The starting design is a 93-residue helical minibinder that rests its first and third helices against the FAD assembly factor SdhE from Candidatus Pelagibacteraceae.

Target sequence: MNNTDFIKKLIFRSSHRGTKEMDLVLGGYFKKNYNTLSDKELVEFEKLLDFSDKILTDYFVMNKTNANVNGFEIVKKIKNYLEGQ

Starting binder sequence: DEEEEEEELDSYKFRTRLLFRGWRILRRYEKVRAKYGNEKIDELFDEMQSVFEEARRYSEVDDPEKRDLEIVKLMIRFYRLKDKIDEIVEELQ

The two are predicted to dock like this:
Amino acid sequence: MNNTDFIKKLIFRSSHRGTKEMDLVLGGYFKKNYNTLSDKELVEFEKLLDFSDKILTDYFVMNKTNANVNGFEIVKKIKNYLEGQ
Amino acid sequence: DEEEEEEELDSYKFRTRLLFRGWRILRRYEKVRAKYGNEKIDELFDEMQSVFEEARRYSEVDDPEKRDLEIVKLMIRFYRLKDKIDEIVEELQ
């Protein structure tokens, strides 16, 4: 899969979630920042998208701990996006 | 067009749901504030209320992309303030 097709797939997956919150958090972040991500971070983002909306909403919006989610380095960048203006 | 109208209805339902949940939390934590009578809890609750009111004001802004993201950001701050109150309550028990 070439890099352009991979990015398009991730944009689609992150922007077509089951809740508006996750579209805004995951899709909003990725559309704006994908050009700044390393190959490792892109793979991490792909794996992050495999978590359910319930788990990710609890983690990013409700501030609940989750060791499996917290283990991804890209999670820090997404949190910074959510704290910035 | 039908697609834009459907997206705006989804956004309206999202905002209504999110703000209603926030309002219920505020009512619950007003009782927490009254029960413990703690200056730090009072400060955090006042900030929670201020953040929630800001999120409510954004709900009326006619800029869908900016509006919805800012509401999510404000509610994340709201939940963090709630968690800080919970921490103090746990310490008082």

All structures and effects on binding here are computed, not measured, and reflect how a structure prediction model judges the interface.

On binder helix 1, Phe14 lies against target Lys20, Glu21 and Leu24, and Arg17 forms a salt bridge with target Glu21. Helix 3 runs from target Lys20 across a hydrophobic patch that includes Val61, Met62 and Leu82. Each trial mutates the template, meaning the best design so far.

## Trial 1: Arg17, Arg21 and Lys73

What follows from Arg17→Lys, Arg21→Ala and Lys73→Arg? Binder Arg17 pairs with target Glu21, Arg21 has no lasting partner, and Lys73 touches target Leu82 and hydrogen-bonds to the Gly84 backbone.

Prediction: The variant ranks lower. Arg73 bonds to the backbone of target Tyr81 and Leu82, but Lys17 loses the salt bridge and binder Arg80 stops packing against target Glu83. The shorter lysine may reach Glu21 poorly, though its effect is not isolated.

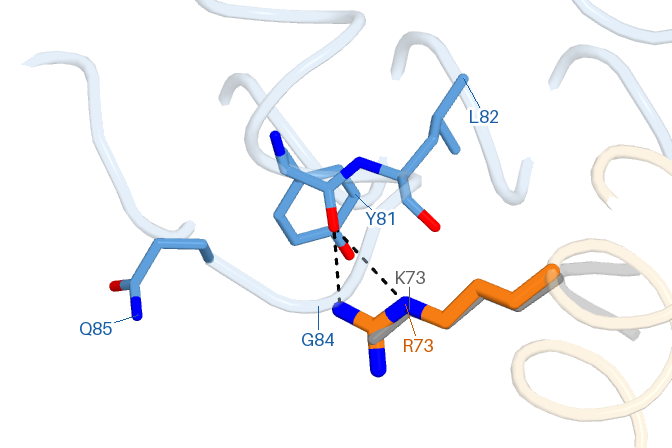
Lys73→Arg, with the old side chain in gray, the new in orange, and target Tyr81, Leu82 and Gly84 in blue. Here and below, any dashes link polar atoms that lie close in one sampled model; the text follows the consensus of the predictions, so the two can differ.

## Trial 2: Phe14, Arg17 and Leu69

How do Phe14→Tyr, Arg17→His and Leu69→Ile fare? Phe14 covers target Lys20, Glu21 and Leu24, binder Arg17 pairs with Glu21, and Leu69 meets target Tyr81.

Prediction: Binding is expected to be much weaker, and the binder cannot be placed reliably. An added hydroxyl on the packed ring or the loss of arginine's charge could contribute.

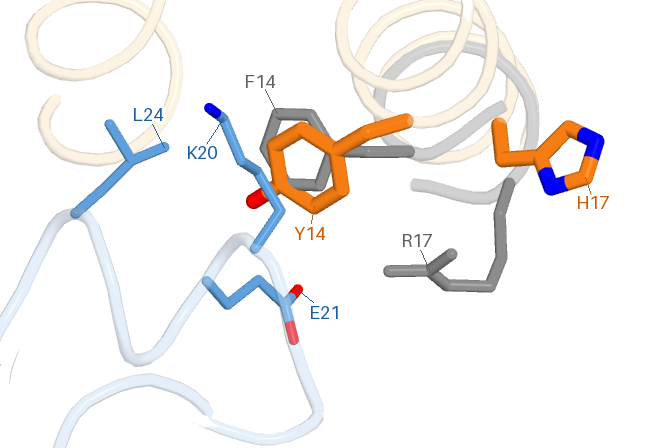
Phe14→Tyr and Arg17→His beside target Lys20, Glu21 and Leu24.

## Trial 3: Asp68, Lys73 and Asp83

What do Asp68→Ser, Lys73→Gln and Asp83→Glu do? Asp68 pairs with target Lys20 and touches Leu24, Lys73 contacts target Leu82 and Gly84, and Asp83 grazes target Met62 and Asn63.

Prediction: This design is far inferior by the score. Ser68 still touches Leu24, Gln73 bonds to the Leu82 backbone, and Glu83 meets Asn63. Losing the salt bridge to Lys20 is a plausible cost, since serine carries no charge.

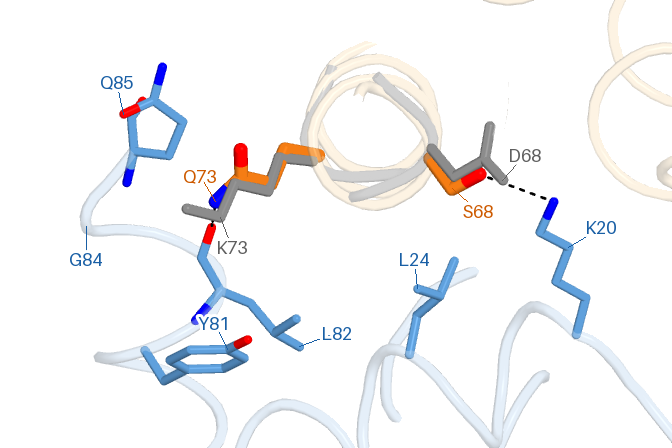
Lys73→Gln and Asp68→Ser with target Lys20, Leu24, Leu82 and Gly84.

## Trial 4: Leu18, Asp68 and Leu69

What happens with Leu18→Val, Asp68→Arg and Leu69→Thr? Leu18 brushes target Glu21, Asp68 pairs with target Lys20, and Leu69 leans on target Tyr81.

Prediction: The set is expected to hurt greatly, leaving no dependable binding arrangement. Arg68 may repel Lys20, and threonine offers less hydrophobic surface than leucine.

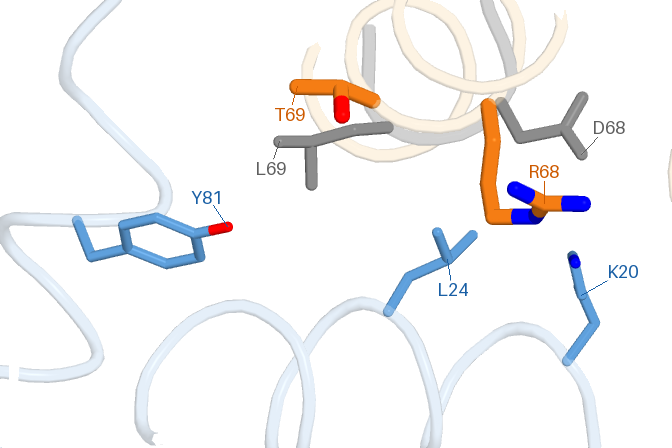
Asp68→Arg and Leu69→Thr, overlaid on the template's pose, with target Lys20, Leu24 and Tyr81.

## Trial 5: Phe14, Arg21 and Lys73

Where do Phe14→Trp, Arg21→Lys and Lys73→Asn leave the design? Phe14 sits against target Lys20, Glu21 and Leu24, Arg21 holds no stable contact, and Lys73 reaches target Leu82 and Gly84.

Prediction: It ranks far lower, and its placement is uncertain. Tryptophan may be too bulky here, or asparagine too short, but there are no reliable contacts to settle it.

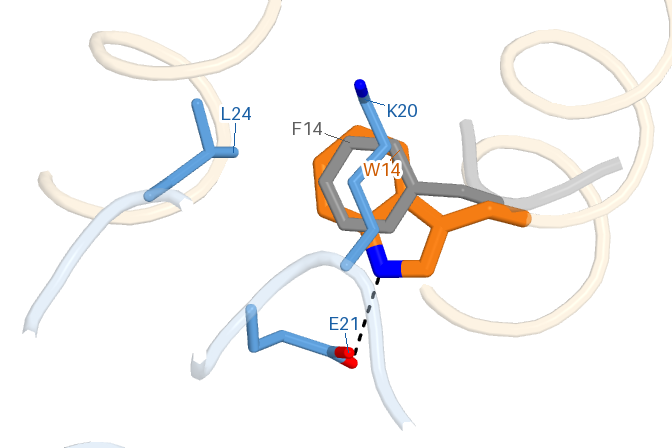
Phe14→Trp next to target Lys20, Glu21 and Leu24.

## Trial 6: Asp68, Ile76 and Tyr79

What comes of Asp68→Ile, Ile76→Trp and Tyr79→Trp? Asp68 pairs with target Lys20, Ile76 touches target Val61 and Leu82, and Tyr79 covers target Val61 and Met62.

Prediction: The variant is predicted to bind more weakly. Ile68 packs without a salt bridge, Trp76 meets target Phe60, Lys79, Leu82 and Glu83, and Trp79 bonds to the Val61 backbone. The binder shifts, perhaps to accommodate the larger rings: its Phe14 leaves Lys20 and Leu24, and its Arg17 loses the bridge to Glu21.

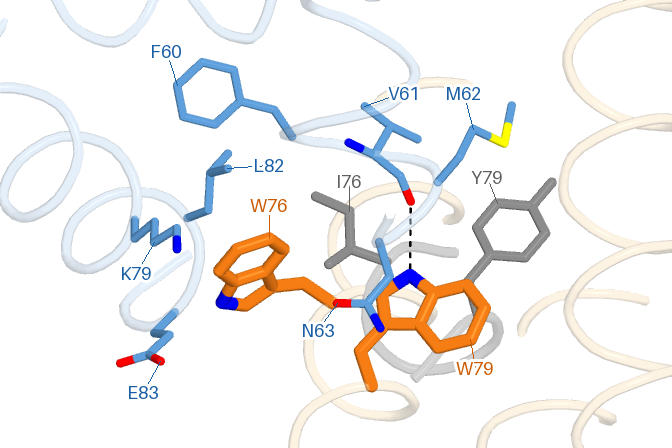
Ile76→Trp and Tyr79→Trp among target Phe60, Val61, Met62, Leu82 and Glu83.

## Trial 7: Leu69

What does Leu69→Ala do alone? This helix 3 leucine rests on target Tyr81.

Prediction: The mutant ranks far below the template, with no trustworthy placement. Leucine's bulk probably supports the interface or the binder's own packing in this design.

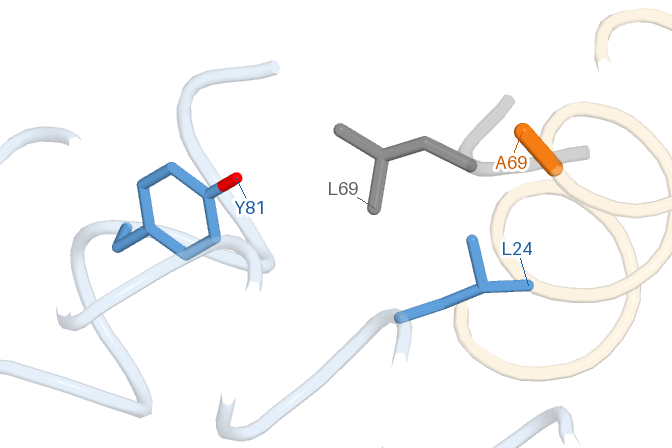
Leu69→Ala near target Leu24 and Tyr81.

## Trial 8: Tyr79

Does Tyr79→Phe matter? It removes the hydroxyl from a ring lying on target Val61 and Met62.

Prediction: The ranking is about level, and the template stays. Phe79 keeps both contacts, suggesting that the hydroxyl adds little.

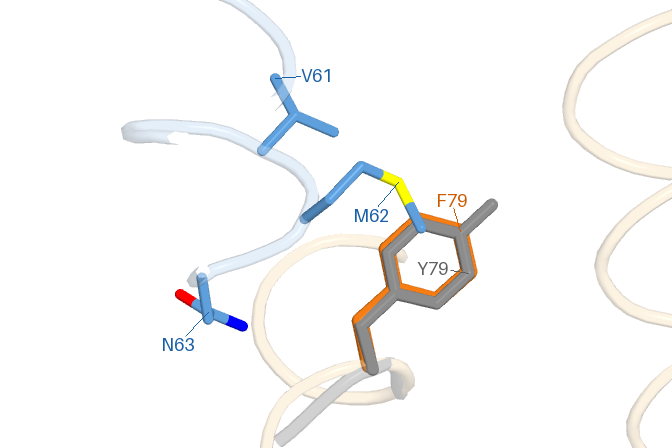
Tyr79→Phe beside target Val61, Met62 and Asn63.

## Trial 9: Tyr79 again

And Tyr79→Ile, which replaces the ring on target Val61 and Met62 with a branched chain?

Prediction: Little change in binding is expected, so tyrosine remains. Ile79 keeps only Met62, while binder Asp83 gains a hydrogen bond to target Asn63 that may compensate. An aromatic ring appears optional.

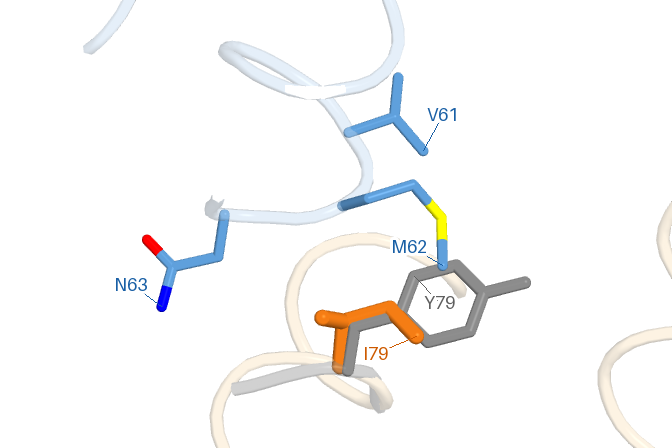
Tyr79→Ile beside target Val61, Met62 and Asn63.

## Trial 10: Asp10

What is the effect of Asp10→Arg? It reverses the charge of a helix 1 residue with no persistent target contact.

Prediction: The mutant is predicted to bind more tightly and becomes the template. Arg10 hydrogen-bonds to the backbone of target Arg17 and Thr19, forms a salt bridge with Asp23 and lies against Lys20. Binder Glu7 also pairs with Lys20, and binder Val72 meets target Glu21. Arginine's reach and multiple hydrogen-bond donors seem to outweigh the nearby positive charge of Lys20.

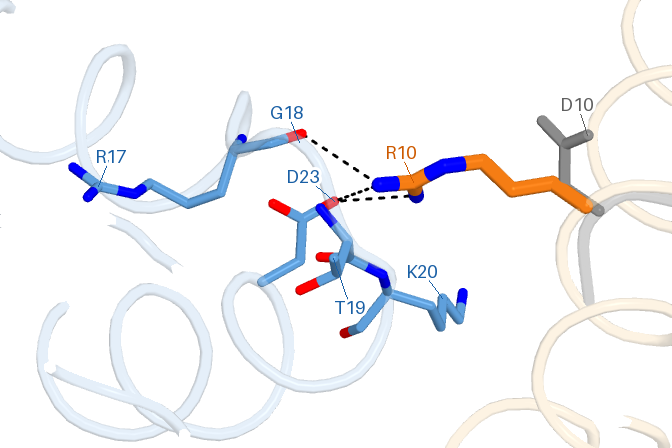
Asp10→Arg with target Arg17, Thr19, Lys20 and Asp23.

## Trial 11: Arg10, Ile76 and Tyr79

How do Arg10→Glu, Ile76→Val and Tyr79→Gly fare? Arg10 holds the target loop at Arg17 and Thr19, along with Asp23, while Ile76 and Tyr79 cover target Val61, Met62 and Leu82.

Prediction: The result is far inferior by the score, and its position on the target is unresolved. Glutamate cannot donate arginine's hydrogen bonds and may repel Asp23, while glycine removes packing surface and may loosen the helix.

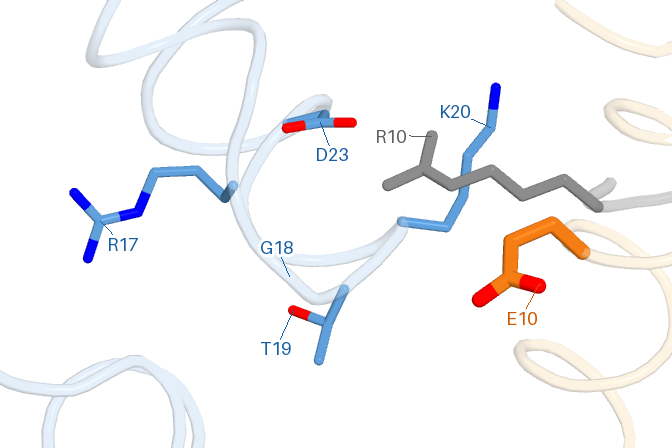
Arg10→Glu with target Arg17, Thr19, Lys20 and Asp23.

## Trial 12: Arg10, Phe14 and Leu18

What about Arg10→Glu, Phe14→Asn and Leu18→His? Arg10 engages the target loop and Asp23, Phe14 covers target Lys20, Glu21 and Leu24, and Leu18 skims Glu21.

Prediction: Together they are expected to hurt badly. His18 hydrogen-bonds to Glu21, but Glu10 finds no stable partner and Asn14 retains only Lys20. One new bond probably cannot replace both the loop contacts and the ring's packing.

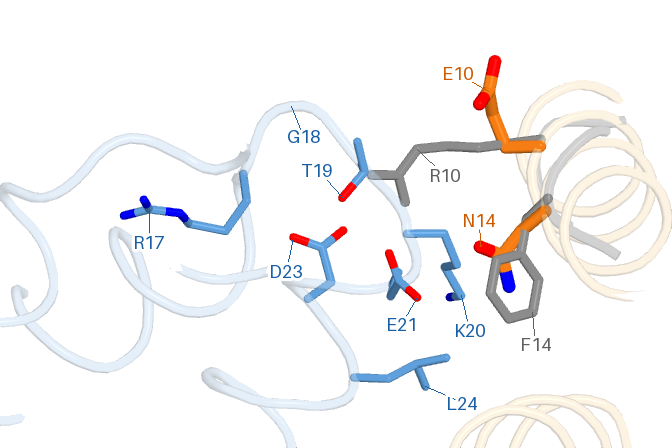
Arg10→Glu and Phe14→Asn near target Thr19, Lys20, Glu21, Asp23 and Leu24.

## Trial 13: Asp83

What does Asp83→Ser change? This helix 3 aspartate makes only glancing contact with target Met62 and Asn63.

Prediction: The design ranks higher and is the new template. Ser83 hydrogen-bonds to Asn63, so a small neutral side chain may fit this edge more easily. Binder Leu69 loses its contact with target Tyr81, which suggests that this particular contact is dispensable here.

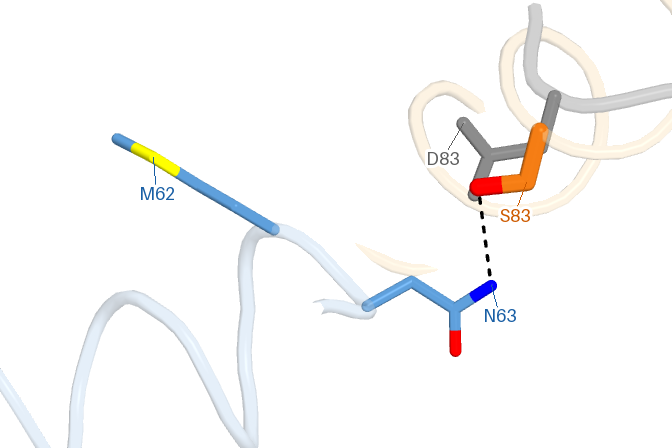
Asp83→Ser beside target Met62 and Asn63.

## Trial 14: Val72, Ile76 and Ile88

What follows from Val72→Leu, Ile76→Val and Ile88→Val? Val72 only just reaches target Leu24 and Val25, Ile76 touches target Val61 and Leu82, and Ile88 has no regular target partner.

Prediction: The combination is expected to help, and all three mutations enter the template. Leu72 spans Leu24 and Val61, and Val76 keeps only Val61. Binder Arg10 now also packs against target Thr19, and its charge no longer sits close to Lys20. Leucine plausibly fills a gap, although no mutation can be credited alone.

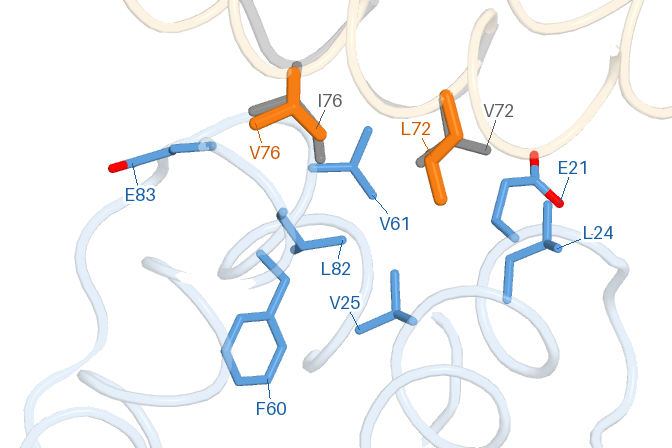
Val72→Leu and Ile76→Val among target Leu24, Val25, Val61 and Leu82.

## Trial 15: Ala55, Phe78 and Tyr79

How does the design respond to Ala55→Val, Phe78→Ala and Tyr79→Phe? Of these, only Tyr79 consistently touches the target, at Val61 and Met62.

Prediction: It ranks lower. Phe79 keeps both contacts and binder Glu65 gains a salt bridge to target Lys20, so the contacts do not explain the drop. Since Tyr79→Phe alone is neutral in trial 8, the other mutations may disturb the binder's internal packing.

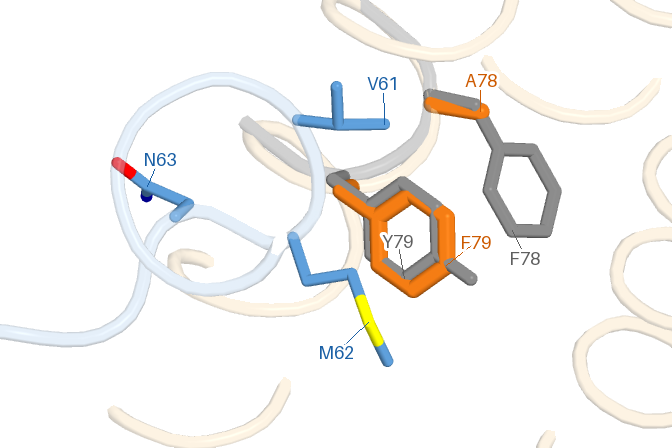
Tyr79→Phe and Phe78→Ala with target Val61, Met62 and Asn63.

## Trial 16: Glu7, Met75 and Tyr79

What do Glu7→Pro, Met75→Tyr and Tyr79→Lys bring? Glu7 pairs with target Lys20, Met75 grazes target Val61, and Tyr79 lies on Val61 and Met62.

Prediction: Weaker binding is expected. Tyr75 reaches Val61 and Met62, but Lys79 keeps only Met62, Pro7 loses the salt bridge, and binder Arg21 gives up a contact it has in the template with Met62. Proline may also strain helix 1, and a charged lysine may suit the hydrophobic patch poorly.

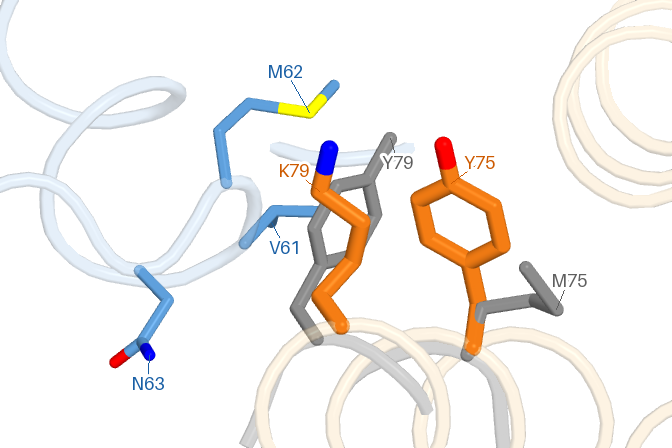
Tyr79→Lys and Met75→Tyr with target Val61, Met62 and Asn63.

## Trial 17: Ser59

What is the effect of Ser59→Ala, at a helix 2 position without sustained target contact?

Prediction: The two designs are roughly equal by the score, and serine stays. Alanine does not engage the target either, which probably explains the tie.

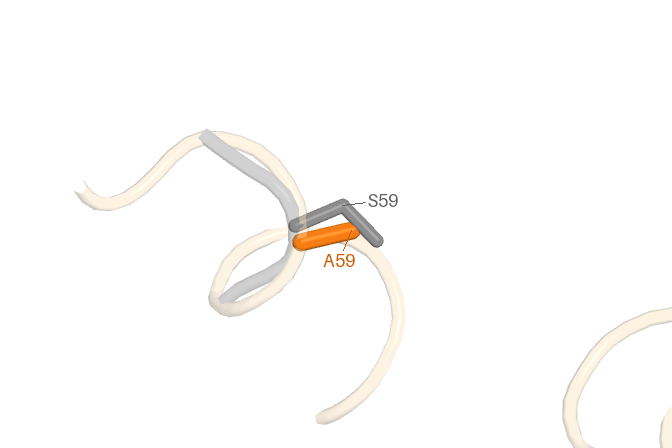
Ser59→Ala, with no target residue near enough to draw.

## Trial 18: Glu90

How does Glu90→Ala fare? The glutamate sits near the end of helix 3, with no firm target contact.

Prediction: The variant ranks about the same, and the template is kept. Ala90 also lacks a partner, so this charge seems to matter little.

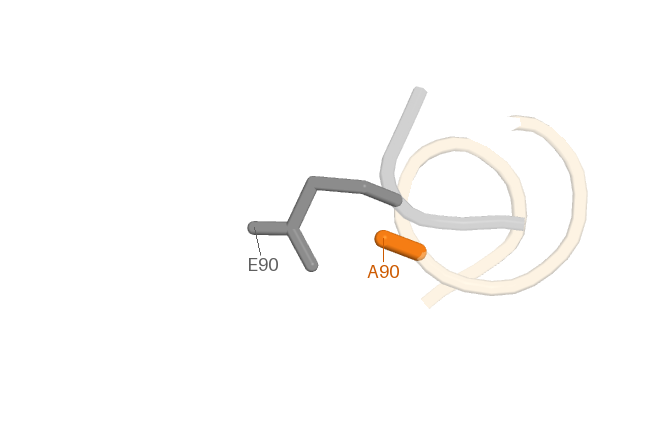
Glu90→Ala, with no target residue near enough to draw.

## What the predictions favor

The best design comes from trial 14 and carries Asp10→Arg, Val72→Leu, Ile76→Val, Asp83→Ser and Ile88→Val. It ranks far higher than the start, and its interface is modelled with confidence.

Final binder sequence: DEEEEEEELRSYKFRTRLLFRGWRILRRYEKVRAKYGNEKIDELFDEMQSVFEEARRYSEVDDPEKRDLEILKLMVRFYRLKSKIDEVVEELQ

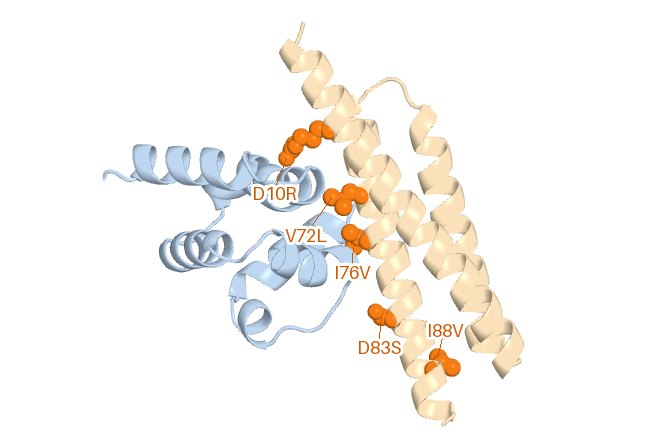
The whole final complex, with the target pale blue, the binder pale orange and side chains that differ from the start as orange spheres.

Around the target's charged stretch, the predictions favor complementary partners. Binder Arg10 engages target Asp23 and the neighboring loop backbone, binder Arg17 pairs with target Glu21, and the acidic Glu7 and Asp68 pair with target Lys20. Binder Phe14 packs against the same stretch.

Over target Leu24, Val61 and Met62, they favor moderately sized hydrophobic side chains: binder Leu72 with Val76, and tyrosine, phenylalanine or isoleucine at 79. Polar contacts complete the edge, from binder Lys73, Arg80 and Ser83 to the target's Gly84 backbone, Glu83 and Asn63, respectively.

The predictions argue against cutting binder Leu69 back to alanine and against an acidic residue at 10. On less direct evidence from combined mutations, they also disfavor replacing Phe14, giving up the salt bridges at 7, 17 or 68, crowding 76 and 79 with tryptophans, putting glycine or lysine at 79, and removing the ring of Phe78.